# Nanobody mutations against a DUF3658 domain-containing protein

The target is a DUF3658 domain-containing protein from Pseudomonadota.

Target sequence: MDEDELPDPDPTPEQMRAFQALSPADIAEMDRRLLSHASTRFRKVAYVVGMSMMEKDDRFKGIFDIFFARRVAELVKAGRLESQGDLRRMRYSEVRLPEK

Starting nanobody, numbered sequentially along the chain: QVQLVESGGRLVQTGGSLRLSCAASGDTFSIIIMGWFRQAPGKEREFVAAIWAKTDYAYYADSVAGRFTISRDNAKNTVALQMNSLKPEDTAIYYCAARARVGSSLTVLYWGQGTQVTVSS

A model of the two together, with the target as the first chain:
Amino acid sequence: MDEDELPDPDPTPEQMRAFQALSPADIAEMDRRLLSHASTRFRKVAYVVGMSMMEKDDRFKGIFDIFFARRVAELVKAGRLESQGDLRRMRYSEVRLPEK
Amino acid sequence: QVQLVESGGRLVQTGGSLRLSCAASGDTFSIIIMGWFRQAPGKEREFVAAIWAKTDYAYYADSVAGRFTISRDNAKNTVALQMNSLKPEDTAIYYCAARARVGSSLTVLYWGQGTQVTVSS
Repeated sequence: MDEDELPDPDPTPEQMRAFQALSPADIAEMDRRLLSHASTRFRKVAYVVGMSMMEKDDRFKGIFDIFFARRVAELVKAGRLESQGDLRRMRYSEVRLPEK
Repeated sequence: QVQLVESGGRLVQTGGSLRLSCAASGDTFSIIIMGWFRQAPGKEREFVAAIWAKTDYAYYADSVAGRFTISRDNAKNTVALQMNSLKPEDTAIYYCAARARVGSSLTVLYWGQGTQVTVSS
């Protein structure tokens, strides 16, 4: 099957343990990056995650791409982002900051 | 471990074009995103363009959108930055960068040495 047609991979048990060990400060910084790269216009989740992963900050040695995508889903659930498309597929979903 | 080598930087005239290349070697299967940053004299290094390794999804800083195109060459592990309609403010050292997985739980950002692009009026 073409990789473009598959959902993004689920985290491994080791990745899930690392995600669960993130501090509130780490989560706040991940969310800050994601929100900073969104706007009131829809942008691809792959854009927002990609920009967040390419920040030069050495504070979080090795923050994972899958954790950023998971944080996007949490921000949508919390009403901090609006979404369209399938959030399990970063290329085929978009987010924006809520208006007003 | 990933090594990145840039090439192609040179002096060009305003309105001209230039193509930069970056070759990756080492643990290249671990690369998630490759891209370009630049640093002008007296300024901080800034994002230019990047491309996701598996899906070829490319994205750009607003200042270069529509003028620059990032692509992967048929030779895997090489990315190129086609720069058109160059302006003096594009003058900078251009750095190749790669975000790569290390093990199952970490990523590292690797940098090349940089290549100088100078755009004259």

All structures and effects described here come from computational prediction, not from measurement.

## Round 1: Asp56Gly and Thr107Leu

In silico, the affinity of the Asp56Gly/Thr107Leu variant improves over the starting design. Binder position 56, in CDR2, has no lasting target contact as either residue. In CDR3, Leu107 keeps the threonine's contact with target Phe64, while its backbone hydrogen bond moves from target Gly62 to Lys61. Binder Ile32 loses contact with target Met53. Leucine plausibly suits an aromatic neighbor better than polar threonine does, although either mutation could be responsible. Both are carried forward.

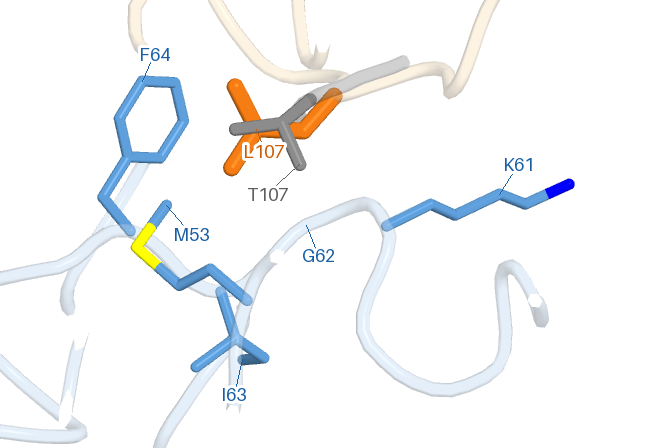
Thr107Leu near target Lys61, Gly62 and Phe64, with the old side chain in gray, the new one in orange and target residues in blue. These views use one predicted model apiece and draw its polar contacts as dashes; some don't hold up in repeat predictions, and the text doesn't count them.

## Round 2: Ile33Thr and Tyr59Arg

Together, Ile33Thr and Tyr59Arg are expected to weaken binding greatly. Ile33, in CDR1, lies against helical target residues Gly50, Met53 and Met54. Tyr59, in CDR2, covers target Tyr47, Gly50 and Met51 and hydrogen-bonds to the Gly50 backbone. The variant has no reliable modelled pose, possibly because a polar and a charged residue now face a largely nonpolar surface. Neither mutation is kept.

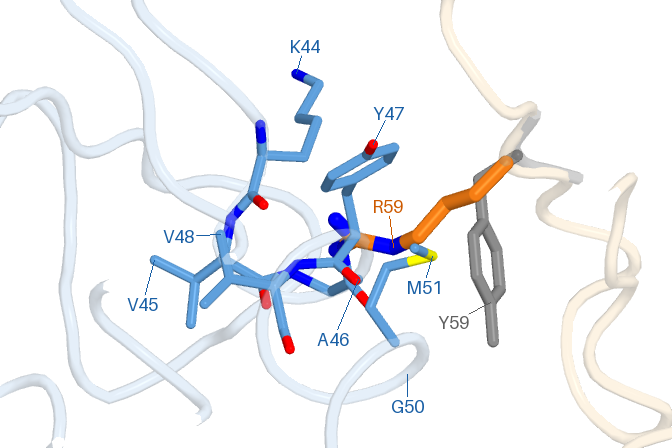
Tyr59Arg near target Tyr47, Gly50 and Met51, with the variant laid onto the earlier design's pose.

## Round 3: Tyr57Ser and Val108Ala

The Tyr57Ser/Val108Ala form of the binder is predicted to grip the target far less tightly. Tyr57, in CDR2, rests against target Lys44, Ala46 and Tyr47, whereas Val108, in CDR3, has no consistent target contact. The variant cannot be placed on the target with confidence. Removing the broad tyrosine ring is the more obvious explanation, but an indirect effect of Ala108 remains possible. Both mutations are dropped.

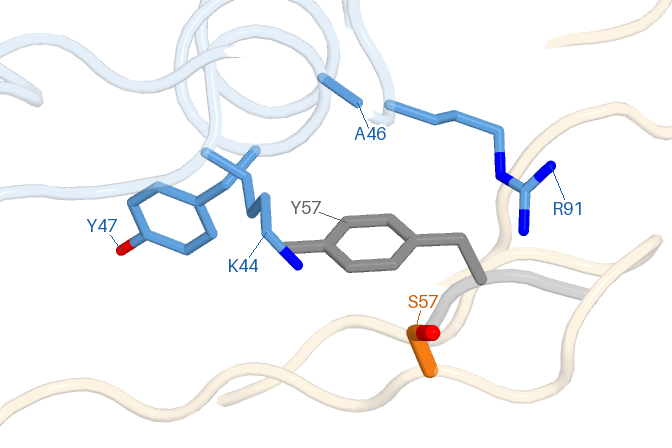
Tyr57Ser beside target Lys44, Ala46, Tyr47 and Arg91.

## Round 4: Arg101Ile, Val108Leu and Leu109Phe

Put simply, Arg101Ile, Val108Leu and Leu109Phe are predicted to make this binder stick to the target more tightly. All three lie in CDR3. Ile101 takes over the arginine's contact with target Phe64, and Leu108 reaches target Asp58, where valine had no steady partner. Phe109 retains contacts with target Met54 and Lys56 and adds a hydrogen bond from its backbone to Asp58.

Binder Arg45 loses its packing and hydrogen bond with target Lys56, and binder Tyr57 loses target Tyr47. A closer, more hydrophobic fit of CDR3 against the target loop may outweigh these losses. The three mutations together enter the best design so far.

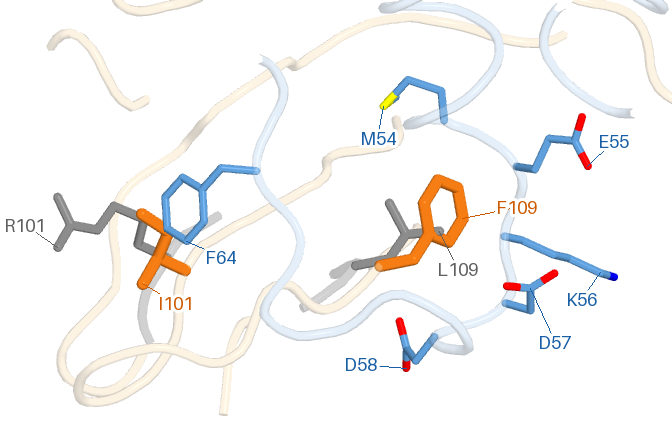
Leu109Phe and Arg101Ile with target Met54, Lys56, Asp58 and Phe64.

## Round 5: Ile33Thr and Ser105Thr

Predicted binding after Ile33Thr and Ser105Thr is sharply reduced. Where Ile33 sits against target Gly50, Met53 and Met54, Thr33 only grazes Met54. CDR3 position 105 is peripheral in both forms: serine brushes target Glu14, Gly62 and Phe64, and threonine brushes Lys61 and Gly62. Lost hydrophobic packing at position 33 is thus the likelier cause. The pair is discarded.

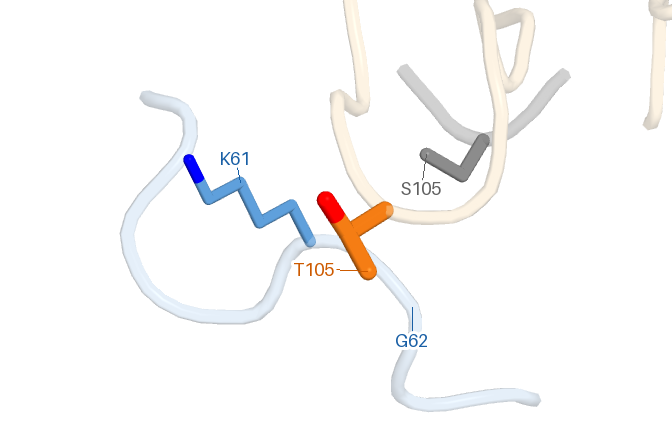
Ser105Thr near target Lys61 and Gly62, with the old binder laid onto the new pose.

## Round 6: Gly35Lys and Leu108Tyr

The combination of Gly35Lys and Leu108Tyr is a large computed loss for binding. Gly35, in CDR1, makes only faint contact with target Met54, and Leu108 lies against target Asp58. No dependable pose emerges for the variant. A long, charged lysine may not fit beside the methionine, and tyrosine may be too bulky for the space at 108. The best design so far is unchanged.

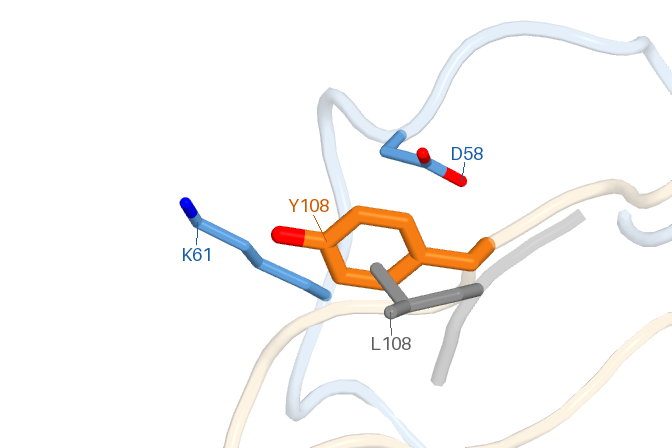
Leu108Tyr near target Asp58 and Lys61, with the variant laid onto the earlier design's pose.

## Round 7: Ile32Leu and Ser104Gly

In silico, the affinity of the Ile32Leu/Ser104Gly variant rises above that of the best design so far. In CDR1, Leu32 packs against target Met53, which isoleucine only skims, while neighboring binder Ile33 gives up its own Met53 contact. In CDR3, Ser104 has no stable partner and Gly104 lightly touches target Phe64. Leucine branches farther from the backbone and may reach the methionine more easily, while glycine may let the loop settle. Both mutations are kept, with their separate contributions unresolved.

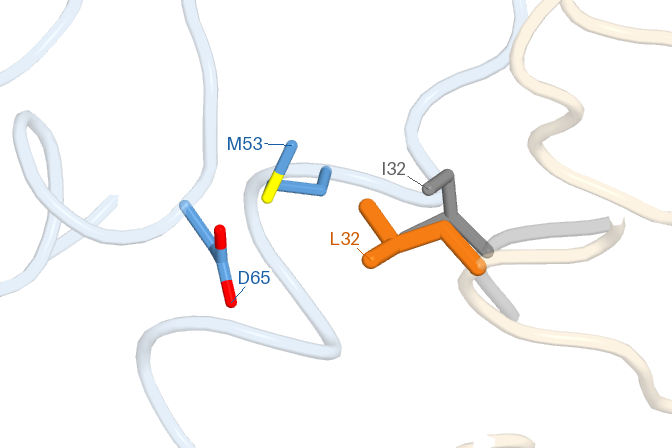
Ile32Leu beside target Met53 and Asp65.

## Round 8: Ile33Thr, Tyr57Asn and Phe109Glu

Ile33Thr, Tyr57Asn and Phe109Glu are jointly expected to weaken binding severely. Ile33 now contacts target Gly50 and Met54, Tyr57 contacts target Lys44, Ala46 and Arg91, and Phe109 contacts target Met54 and Lys56. The variant's pose is too uncertain to assign new contacts. All three replacements are smaller and more polar, and Glu109 may also be repelled by the acidic residues around target Lys56. None is retained.

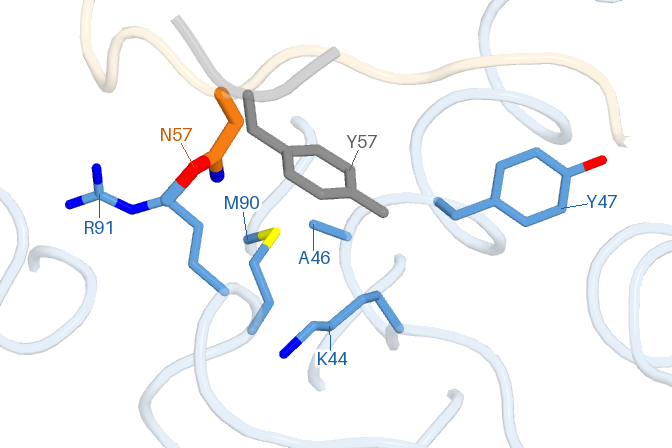
Tyr57Asn with target Lys44, Ala46 and Arg91.

## Round 9: Thr55Gly and Tyr57Ser

The Thr55Gly/Tyr57Ser form is predicted to hold the target less tightly. In CDR2, Thr55 packs against target Arg91, whereas Gly55 merely brushes target Asp4. Ser57 keeps a trace of contact with Arg91 and loses the tyrosine's other partners, Lys44 and Ala46. Binder Tyr59 gains target Ala46 but loses Gly50, Met51 and its hydrogen bond. This suggests that the two original side chains also help hold CDR2 in position along the helix. The mutations are set aside.

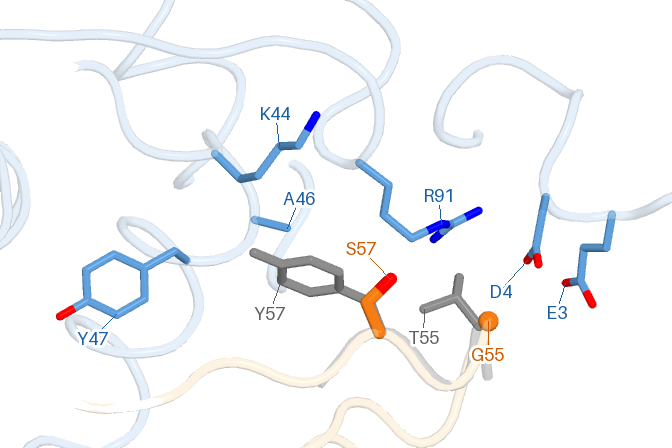
Tyr57Ser and Thr55Gly with target Asp4, Lys44, Ala46 and Arg91.

## Round 10: Gly35Ser, Tyr57Ser and Tyr59Pro

Put simply, Gly35Ser, Tyr57Ser and Tyr59Pro leave this binder sticking far less tightly in the prediction. The variant lacks both CDR2 tyrosines, which together span the target surface from Lys44 to Met51, and it adds a hydroxyl near target Met54. Its position on the target is unresolved. Proline cannot reproduce the tyrosine's side-chain hydrogen bond to target Gly50 and may also distort the binder's backbone. All three mutations are dropped.

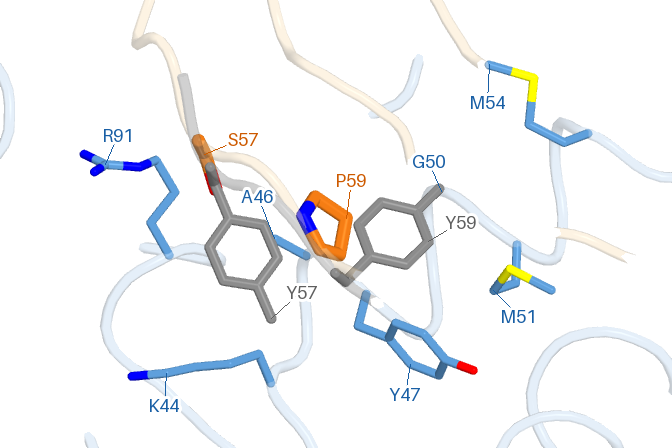
Tyr59Pro and Tyr57Ser with target Lys44, Ala46, Tyr47, Gly50 and Met51.

## Round 11: Ile101Phe and Phe109Trp

Computed binding after Ile101Phe and Phe109Trp is greatly reduced. Phe101 still contacts target Phe64. Trp109 still contacts target Met54 and Lys56, but a hydrogen bond to the Asp57 backbone replaces the one to Asp58. Binder Arg99 loses its hydrogen bonds to the target backbone at Glu55 and Asp57, and binder Ile33 trades target Gly50 for Met53. Binder Leu32 and Thr55 gain contacts with target Asp65 and Arg91, respectively.

The larger rings may disturb the seating of Arg99, but these mixed changes do not fully explain so large a decline. Neither mutation is kept.

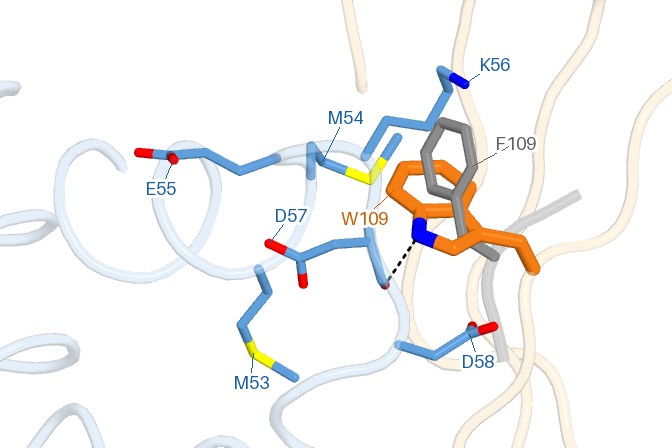
Phe109Trp with target Met54, Lys56, Asp57 and Asp58.

## Round 12: Ile33Lys, Tyr57Thr and Leu106His

Ile33Lys, Tyr57Thr and Leu106His together are a major predicted loss for binding. Lys33 puts a charge where isoleucine meets target Gly50 and Met54, and Thr57 removes the ring beside target Lys44, Ala46 and Arg91. In CDR3, polar histidine replaces a leucine that leans on target Lys61. With no trustworthy pose for the variant, any of these changes could contribute. The best design so far stands.

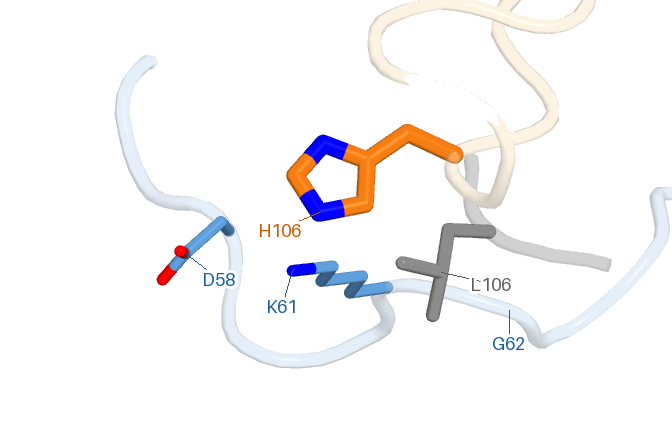
Leu106His near target Asp58, Lys61 and Gly62.

## Round 13: Gly35Tyr and Ser105Lys

In silico, the affinity of the Gly35Tyr/Ser105Lys variant falls far below that of the best design so far. Gly35 only grazes target Met54, and Ser105 only grazes target Glu14, Lys61, Gly62 and Phe64, so little direct contact is at stake. The variant nevertheless has no reliable pose. Lysine, serine and tyrosine at position 35 all accompany this result, suggesting little room for a side chain there, although none is tested alone. The pair is discarded.

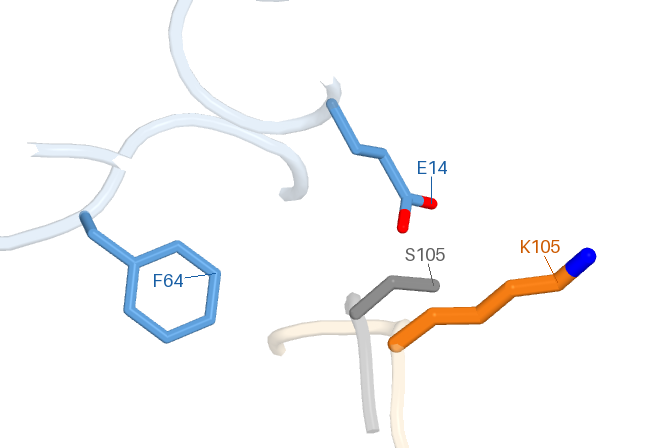
Ser105Lys near target Glu14 and Phe64, with the variant laid onto the earlier design's pose.

## Round 14: Arg99Gly and Leu108Pro

Arg99Gly with Leu108Pro is expected to weaken binding greatly. Arg99, in CDR3, hydrogen-bonds to the target backbone at Met53, Glu55 and Asp57 and forms a salt bridge with Asp58. Leu108 packs against target Asp58 and Lys61. The variant cannot be confidently positioned. Glycine offers none of the arginine's hydrogen bond donors or charge, and proline may reshape CDR3. Neither mutation is carried forward.

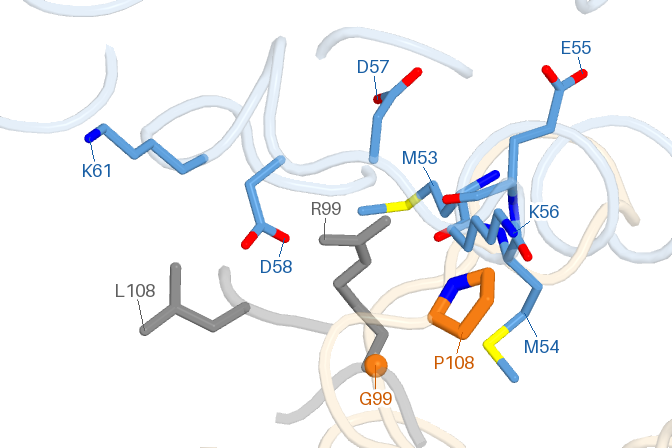
Arg99Gly and Leu108Pro near target Met53, Glu55, Asp57, Asp58 and Lys61, with the variant laid onto the earlier design's pose.

## Round 15: Ser105Lys and Phe109Arg

The Ser105Lys/Phe109Arg form is modelled as gripping the target far less tightly. Lys105 makes only glancing contact with target Gly62 and Phe64. Arg109 still lies against target Met54 and Lys56 and hydrogen-bonds to the backbone at Met54 and Glu55, but the bond to Asp58 is gone. Binder Arg99 gains contact with target Met54, while binder Leu32, Ile33 and Leu106 lose target Met53, Gly50 and Lys61, respectively. The new hydrogen bonds apparently fail to offset the lost packing and the added positive charge near target lysines. Both mutations are dropped.

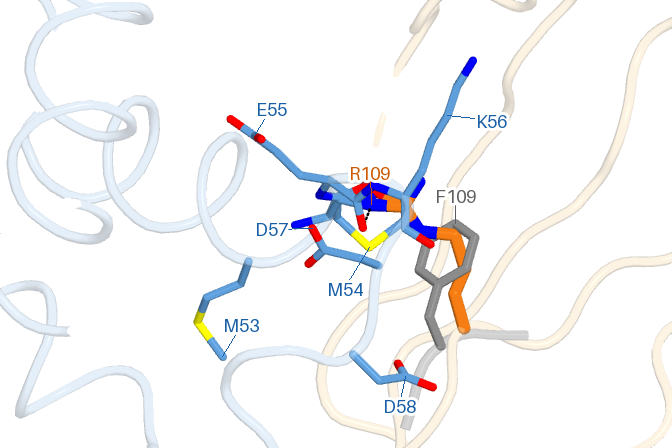
Phe109Arg with target Met54, Glu55, Lys56 and Asp58.

## Round 16: Arg99Tyr and Leu108Ile

Put simply, Arg99Tyr and Leu108Ile are predicted to make this binder stick much less tightly. Tyrosine supplies bulk, but neither the charge for target Asp58 nor the several donors that engage the target backbone. Isoleucine is a milder change from the leucine resting on target Asp58 and Lys61. As with Gly99, no dependable pose emerges, which points to the arginine without isolating it. The mutations are not retained.

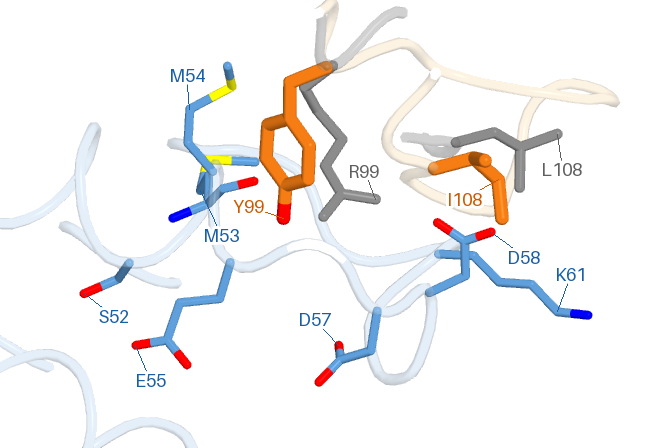
Arg99Tyr and Leu108Ile near target Met53, Glu55, Asp57, Asp58 and Lys61, with the variant laid onto the earlier design's pose.

## Round 17: Leu32Tyr and Tyr59Ala

Predicted binding after Leu32Tyr and Tyr59Ala is sharply reduced. Tyr32 keeps the contact with target Met53 and adds packing and a hydrogen bond with target Asp65. Ala59 retains only target Tyr47, losing Gly50, Met51 and the hydrogen bond to the Gly50 backbone. Binder Trp52 also loses target Val49, Asp65 and Met90. Loosening of CDR2 from the helix probably outweighs the added contacts in CDR1. Neither mutation is kept.

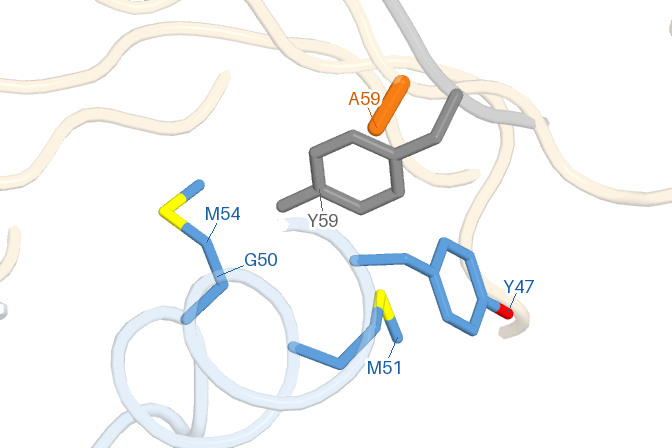
Tyr59Ala with target Tyr47, Gly50, Met51 and Met54.

## The best design overall

The round 7 design is the best overall, with a confidently modelled interface and far better predicted binding than the start. It carries Ile32Leu, Asp56Gly, Arg101Ile, Ser104Gly, Thr107Leu, Val108Leu and Leu109Phe.

Final sequence: QVQLVESGGRLVQTGGSLRLSCAASGDTFSILIMGWFRQAPGKEREFVAAIWAKTGYAYYADSVAGRFTISRDNAKNTVALQMNSLKPEDTAIYYCAARAIVGGSLLLFYWGQGTQVTVSS

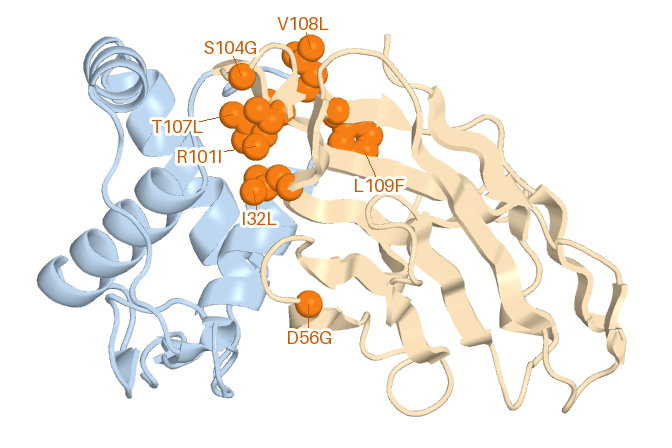
The whole final complex, with the target in pale blue, the binder in pale orange and side chains that differ from the start as orange spheres.

## What the target wants from a binder

Every round combines mutations, so preferences at single positions are inferences. The predictions favor hydrophobic cover for the target helix from Ala46 to Met54. Binder Leu32 meets Met53, Ile33 meets Gly50 and Met54, and framework Phe37 and Phe47 meet Met54 and Met51, with glycine apparently preferred at binder position 35. CDR2 contributes large aromatics: Trp52 and Tyr59 pack on the helix and hydrogen-bond to its backbone, while Tyr57 and Thr55 reach target Arg91. Binder Asp62 adds a salt bridge to target Arg43.

At the target loop from Glu55 to Phe64, the predictions favor binder Arg99 as a polar anchor for the backbone and Asp58. Around it, they favor nonpolar side chains: Ile101 and Leu107 against target Phe64, Leu106 and Leu108 against target Lys61, and Phe109 against target Met54 and Lys56.

The predictions disfavor polar residues at binder position 33, added side chains at 35, loss of either CDR2 tyrosine, replacement of Arg99, and charge or extra bulk at 109. New hydrogen bonds appear to be a poor exchange when they come at the cost of existing packing or the Arg99 network.